# Designing a minibinder against ribosomal RNA small subunit methyltransferase D

Our target was ribosomal RNA small subunit methyltransferase D, a bacterial enzyme that methylates 16S ribosomal RNA. The site comprised one face of a helix, a neighbouring strand and the loops around them.

Here is the target sequence: MRIVGGEFRGRNLAAPKSNTIRPTTDRTRESLFNILAHAHPGLLDATRVLDLFAGTGAVGIEALSRGAKSALFVENSVEGRSLLWENIDALGLHGRARILRRDATDLGPASNIEPFDLVFADPPYGKGLGEKALFAAHAGGWLKPGAVAILEERADVEVMVDPVFKFIEERSFGDTKMYFLSYRPA

And here is the 69-residue starting binder: DDGLSLSQLSPEERAAFREALRERLRAYKPFILADDEDIEEIVDSQERHGGGSPFLRRALRSLRRRAAR

Modelled complex:
């Protein structure tokens, strides 16, 4: 598994040896960030990224590599946080990355953490966890109005998000579907 | 060899390596709300699965050079 573009292109990331953490493929990540560059120009420039099911950090680290200002990685598992530490440390990202031990579906209030412009939700498939995490991010004040949310799910699973997330588009990548949403609270 | 090989360390060397890793992790600014239990769990995880961190690889090599003297 490697970073596909930007500052750290070609650098390898530590990967899980178990199936408890599902890494996004290099091709899927490349496609995602190509869509962001073309359909949402400037979105990554100096942006604050929230990676709700961070795992290895592959998605959030790719965003940092491509110009994001900073990223907060939410990861509840020890194995995931261990991989995140290893990857962030190896790339020297300690000034641009934070790691939060939290269940993404129960974030609570953001408190003194400034809200984010871009959020990724790539949970284990088929359990409604992405919808729950996006709602928790809304409810806790983690997102700026106009933030873009990207929700990944297995293609055959119906996704129903809270109405504060307005549909922009969806894209399919094999057995995976990504929903692009705009955060528009009342 | 995709990570650190800890199988060749003596019990004393292994304890020294774990303490070096604890000190690194305690000072690691990116962690929000990390406590001693979080740090110990990450140390255990790195020991089980090996680490690719340049810090861990240098620490292991340093311990082996001292042990070889």
């Amino acid at each position: 598994m490697r970073i596909v573009g930007g500052e750290f292109r070609g650098r390898n990331l530590a990967a899980p040896k178990s199936n408890t953490i599902r890494p996004t493929t290099d091709r899927t990540r490349e496609s995602l960030f190509n869509i962001l560059a073309h359909a949402h120009p400037g979105l990554l420039d100096a942006t604050r990224v929230l990676d709700l099911f961070a795992g290895t950090g592959a998605v959030g680290i790719e965003a940092l590599s491509r110009g994001a200002k900073s990223a907060l990685f939410v990861e509840n598992s020890v194995e995931g946080r261990s991989l995140l530490w290893e990857n962030i440390d190896a790339l020297g990202l300690h000034g641009r990355a934070r790691i939060l031990r939290r269940d993404a579906t129960d974030l609570g209030p953001a408190s003194n953490i400034e809200p984010f412009d871009l959020v990724f939700a790539d949970p284990p498939y088929g359990k409604g966890l992405g919808e729950k995490a996006l709602f928790a991010a809304h409810a806790g004040g983690w997102l700026k109005p106009g933030a873009v949310a990207i929700l990944e799910e297995r293609a055959d699973v119906e996704v129903m998000v809270d109405p504060v997330f307005k549909f922009i588009e969806e894209r399919s990548f094999g057995d995976t579907k990504m929903y692009f949403l705009s955060y528009r609270p009342a | 060899d995709d990570g650190l090989s800890l199988s060749q360390l003596s019990p004393e060397e292994r304890a020294a390596f774990r303490e070096a890793l604890r000190e690194r992790l305690r000072a690691y600014k990116p962690f929000i709300l990390a406590d001693d239990e979080d740090i110990e769990e990450i140390v255990d995880s790195q020991e089980r699965h090996g680490g690719g961190s340049p810090f861990l690889r240098r620490a292991l090599r340093s311990l082996r050079r001292r042990a070889a003297r």

Every structure and binding effect here came from computation, and none was measured.

At the outset, the binder's first helix lay against the target's Trp85 and Asp89. The following loop ran along the target strand around Ile99, and the second helix faced the target's Arg81, Ser82 and Glu86. Each round mutated the best design so far, which I'll call the working design.

## Around the target's Trp85

Round one was Y28Q, in the binder's first helix, where Tyr28 rested against the target's Trp85. Swapping in glutamine was predicted to make a far stronger binder, and this became the working design. Gln28 hydrogen-bonded to the target's Trp85 and Asp89. Its amide probably suited a spot where a ring nitrogen and a carboxylate both offered polar partners.

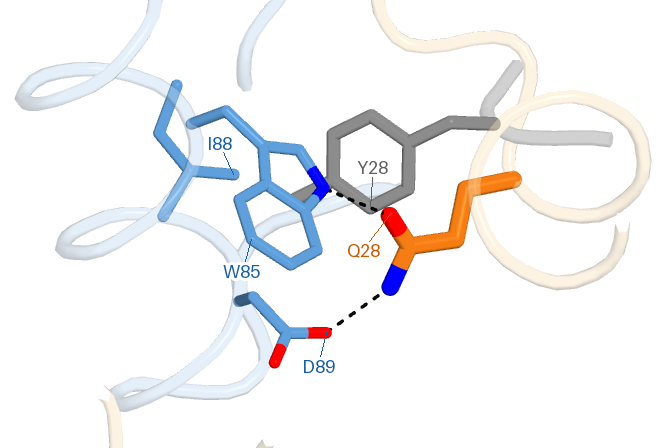
Y28Q, with the old side chain in gray, the new one in orange, and the target's Trp85, Ile88 and Asp89 in blue. Throughout, dashed lines are the polar contacts of just the one model drawn; the text follows the consensus of the predictions, so the two can differ.

Round two tried S53N in the loop before the binder's third helix, where Ser53 grazed the target's Trp85 and Glu86. Applied to this binder, the mutation was predicted to be neutral, so serine stayed. Asn53 hydrogen-bonded to the target's Asp89 and, through its backbone, to Glu86. Perhaps those bonds merely replaced bonds to water.

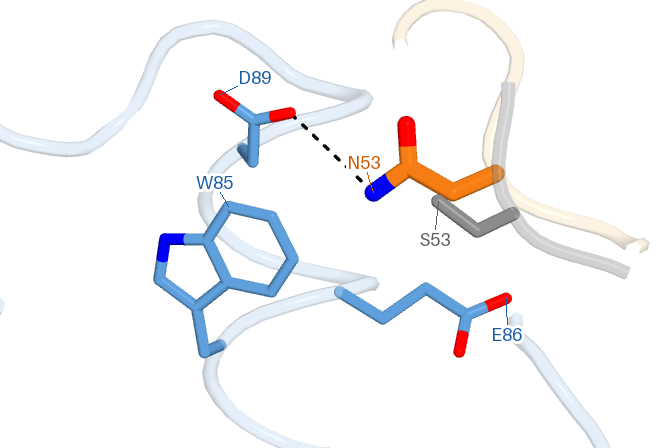
S53N beside the target's Trp85, Glu86 and Asp89.

## The target strand and the flanking contacts

Round three brought L33P to the binder's strand-facing loop, where Leu33 only brushed the target's Arg102. With proline, modelled binding improved, and the mutation was kept. Pro33 made just a glancing contact with the target's Leu100, but the binder's Asp35 gained a salt bridge to the target's Arg101. Proline may have helped by shaping the loop.

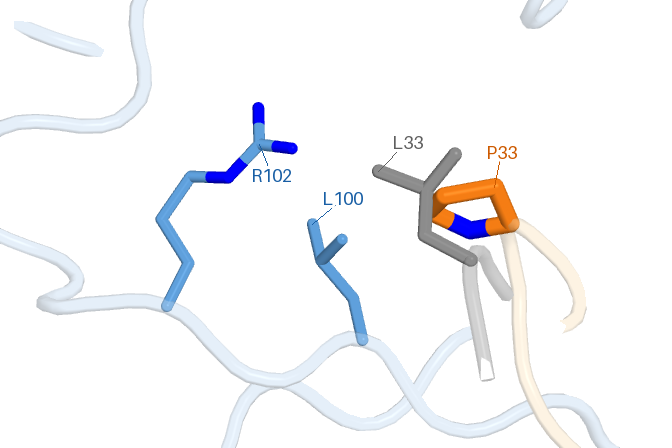
L33P near the target's Leu100 and Arg102.

Round four combined Q28L/I32M/Q46H. The binder's Gln28 had hydrogen-bonded to the target's Trp85 and Asp89, and its second-helix Gln46 to Ser82 and Glu86. Its Ile32 had touched the target's Arg98 and Ile113 and paired backbones with Ile99. Swapping in all three left a far weaker predicted binder, which was dropped. It could not be placed reliably on the target. Losing both glutamines' hydrogen bonds was a plausible cause, though no mutation was tested alone.

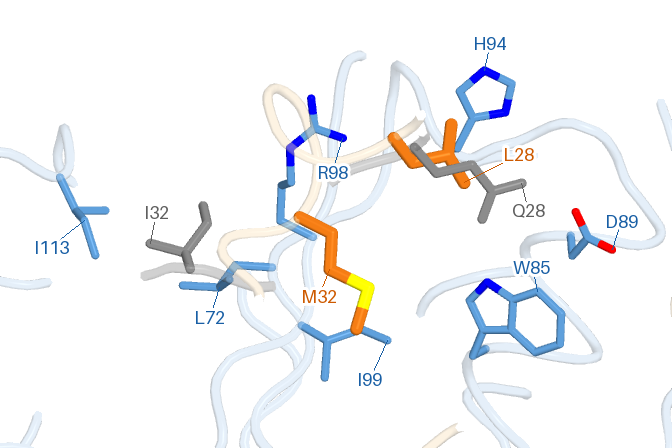
I32M and Q28L laid onto the earlier design's pose, with target residues including Trp85, Asp89, Arg98 and Ile99.

Round five was I32V/P33E/H49R. The binder's Ile32 and Pro33 lay along the target strand, while His49, in its second helix, made a backbone hydrogen bond to the target's Lys17. Together, these mutations were predicted to benefit binding, and all were carried forward. Val32 kept the backbone bond to the target's Ile99 and touched Arg98 and Leu100. Glu33 formed a salt bridge with the target's Arg102, and Arg49 formed one with Glu86 while leaning on Leu83. Better charge matching may have helped, but the credit belonged to the set.

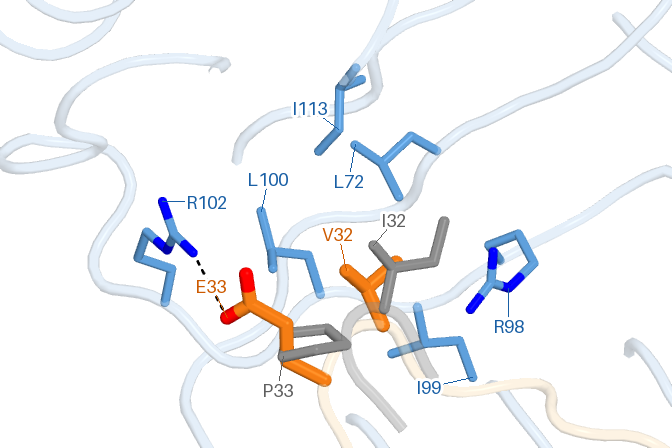
I32V and P33E with target residues including Arg98, Ile99, Leu100 and Arg102.

## The binder's second helix and the loop before it

Round six, R49W, replaced the arginine that met the target's Leu83 and Glu86. With tryptophan, computed binding weakened, so arginine remained. Trp49 lay against the target's Lys17 instead, and the binder's Phe55 lost touch with the target's Trp85. The position seemed to prefer a flexible, positive side chain able to reach the acidic Glu86.

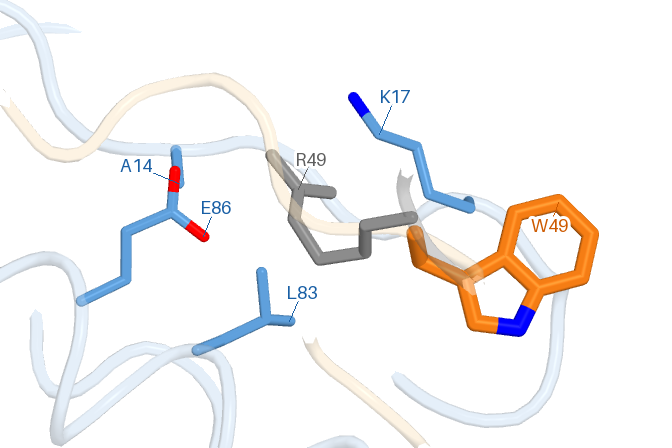
R49W among the target's Ala14, Lys17, Leu83 and Glu86.

Round seven was F31K, in the binder's loop, where Phe31 nestled against the target's Arg81 and Ile99. Swapping in lysine was predicted to weaken the binder greatly, and it was discarded. No dependable bound arrangement emerged. A positive charge was probably unwelcome between an arginine and a hydrophobic isoleucine.

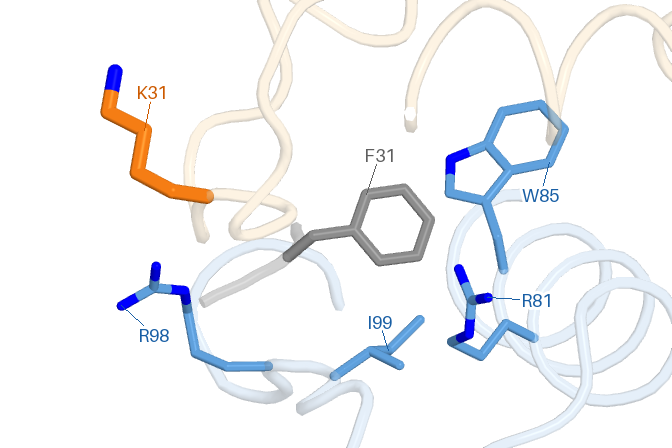
F31K laid onto the earlier design's pose, with the target's Arg81, Trp85, Arg98 and Ile99.

Round eight tried S45L in the binder's second helix, where Ser45 hydrogen-bonded to the target's Ser82. Here the mutation was predicted to be detrimental, and serine stayed. Leu45 touched the target's Val78, Glu79 and Ser82, but the hydrogen bond was gone. Greasy bulk was apparently a poor trade on this largely polar patch.

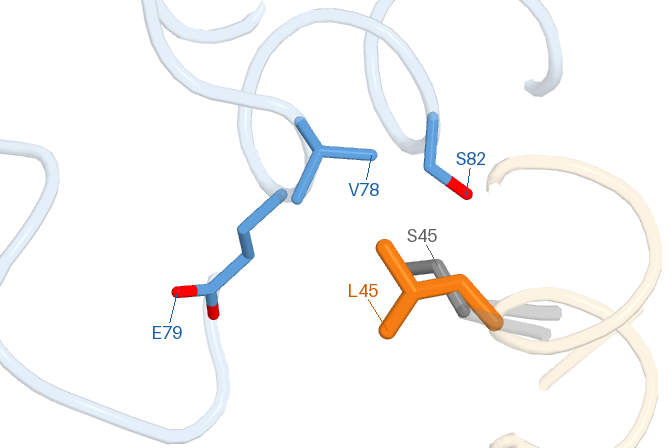
S45L facing the target's Val78, Glu79 and Ser82.

Round nine, F31L, again replaced the ring lying against the target's Arg81 and Ile99. With leucine, predicted binding held steady, and the working design kept phenylalanine. Leu31 retained the Ile99 contact without reaching Arg81, suggesting that hydrophobic character mattered more than the ring itself.

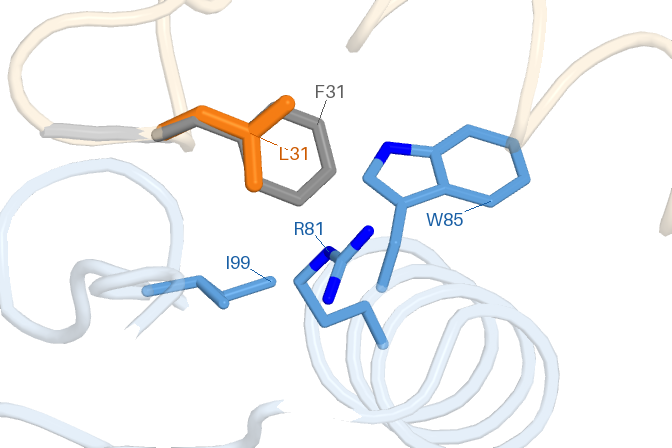
F31L beside the target's Arg81, Trp85 and Ile99.

## Along the face of the target helix

Round ten made L21F in the binder's first helix, where Leu21 sat against the target's Trp85. Swapping in phenylalanine gave a weaker binder in the prediction, so it was set aside. Phe21 still touched Trp85, while the binder's Phe31 lost contact with the target's Arg81. The larger ring may have nudged the binder, though the contacts offered no clear explanation.

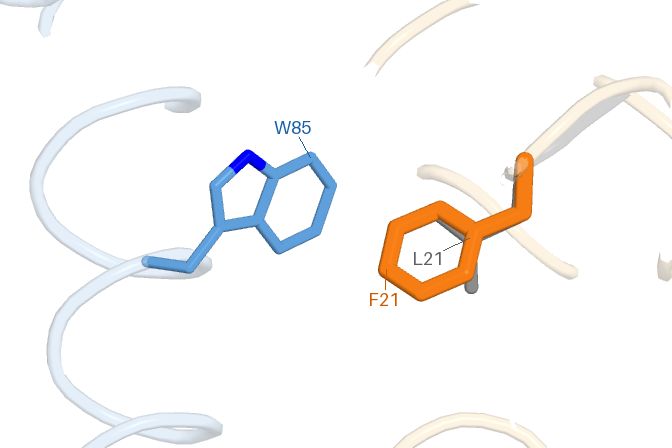
L21F next to the target's Trp85.

Round eleven combined Q28S/S45N/R48V. The binder's Gln28 had bonded to the target's Trp85 and Asp89, and its Ser45 to Ser82, while its second-helix Arg48 skimmed Val78 and Glu79. Applied together, the mutations were predicted to be highly detrimental, and none was kept. Ser28 still touched the target's His94 but lacked glutamine's hydrogen bonds. Asn45 preserved the bond to Ser82, and Val48 made no lasting contact. Serine may have been too short at position 28, although the other mutations could also have contributed.

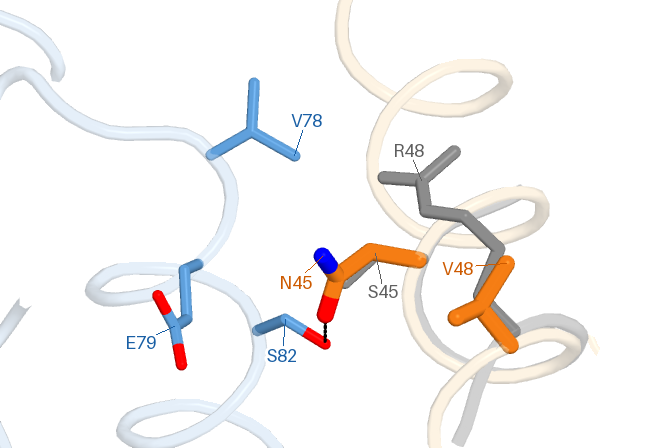
S45N and R48V with the target's Val78, Glu79 and Ser82.

Round twelve, F31V, put a small branched side chain where the binder's Phe31 met the target's Arg81 and Ile99. With valine, modelled binding stayed about level, and the working design was unchanged. Val31 still reached Ile99, which again suggested that a hydrophobic contact sufficed. The binder's Glu33 also lost its salt bridge to the target's Arg102, so that pairing seemed dispensable.

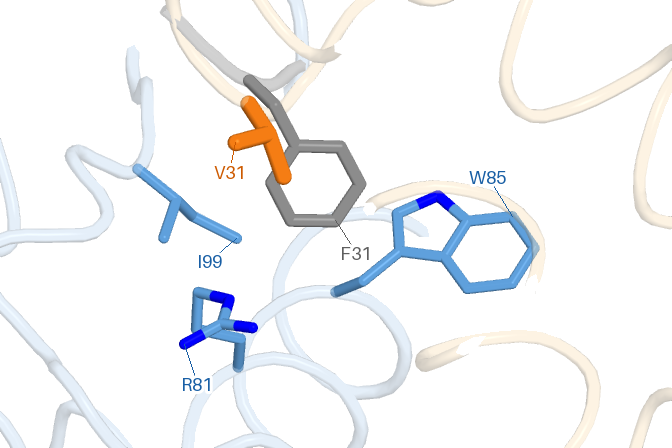
F31V with the target's Arg81, Trp85 and Ile99.

Round thirteen was P30Y/E41Q/S45R. The binder's loop residue Pro30 had touched the target's Trp85 and paired backbones with Ile99. Its second-helix Glu41 had contacted the target's Val78 and formed salt bridges with Arg81 and Arg101, and its Ser45 had bonded to Ser82. Swapping in this trio was expected to leave a far weaker binder, and it went no further. Tyr30 kept proline's contacts and added the target's Ile88, Leu93 and His94, but Gln41 lost the salt bridges and Arg45 the hydrogen bond. A looser loop or crowding might have been responsible, but the effects could not be separated.

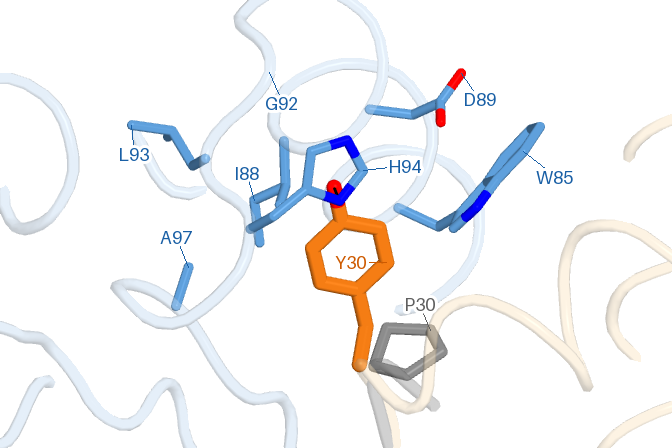
P30Y among target residues including Trp85, Ile88, Leu93 and His94.

Round fourteen tried L21Y, at the binder's leucine beside the target's Trp85. In this binder, tyrosine was predicted to be very damaging to binding, so leucine stayed. Tyr21 still touched Trp85, but the binder's Gln46 lost its hydrogen bond to the target's Glu86, and its Pro54 and Phe55 lost contact with Glu86 and Trp85, respectively. As with phenylalanine, a bulky ring may have disturbed how the helices sat.

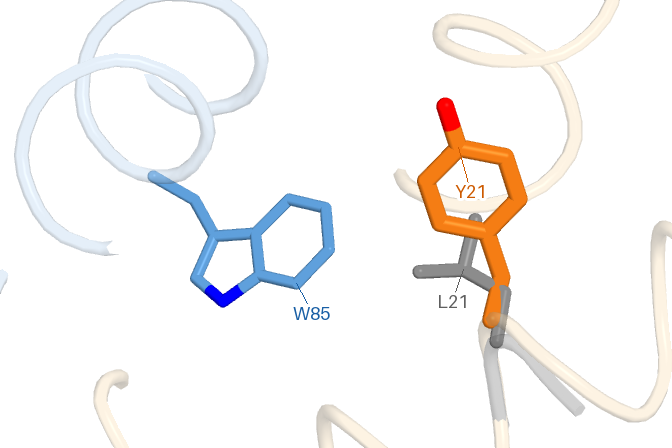
L21Y next to the target's Trp85.

Round fifteen, E41D, shortened the binder's glutamate that met the target's Val78, Arg81 and Arg101. With aspartate, computed binding was essentially unchanged, and glutamate was retained. Asp41 kept the Val78 contact without the salt bridges, so those bridges probably contributed little, though a negative charge nearby may still have mattered.

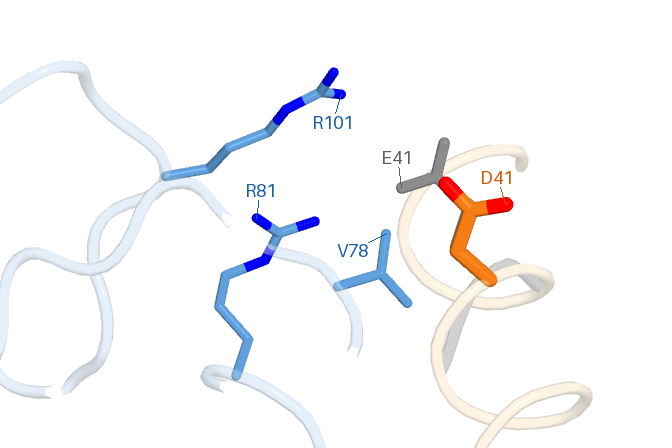
E41D near the target's Val78, Arg81 and Arg101.

## The whole interface

The best design overall was the one from round five. It differed from the start by Y28Q/I32V/L33E/H49R and was predicted to bind far better, with a confidently modelled interface.

Here is its sequence: DDGLSLSQLSPEERAAFREALRERLRAQKPFVEADDEDIEEIVDSQERRGGGSPFLRRALRSLRRRAAR

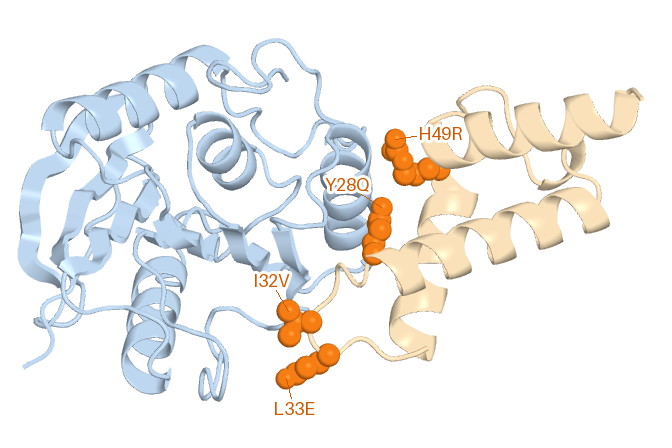
The final complex, with the target in pale blue, the binder in pale orange and the side chains that differ from the start as orange spheres.

So what did this target want? Around its Trp85, the predictions favored a nonpolar rim, supplied by the binder's Leu21, Leu25, Pro30 and Phe55, together with glutamine at position 28 to hydrogen-bond with the target's Trp85 and Asp89. That glutamine gave the largest predicted gain of any single mutation.

Along the target strand, they favored a loop pairing backbones with Ile99 and a hydrophobic residue at binder position 31, where phenylalanine, leucine and valine served about equally. Facing the target's Ser82 and Glu86, the favored design offered a small polar Ser45, a hydrogen-bonding Gln46 and a positive Arg49, although Gln46 was never varied alone. Acidic binder residues faced the target's arginines, but individual salt bridges there appeared expendable.

The predictions argued against aromatic rings at binder position 21, lysine at 31, leucine at 45 and tryptophan at 49. On this surface, they rewarded well-matched chemistry over added bulk.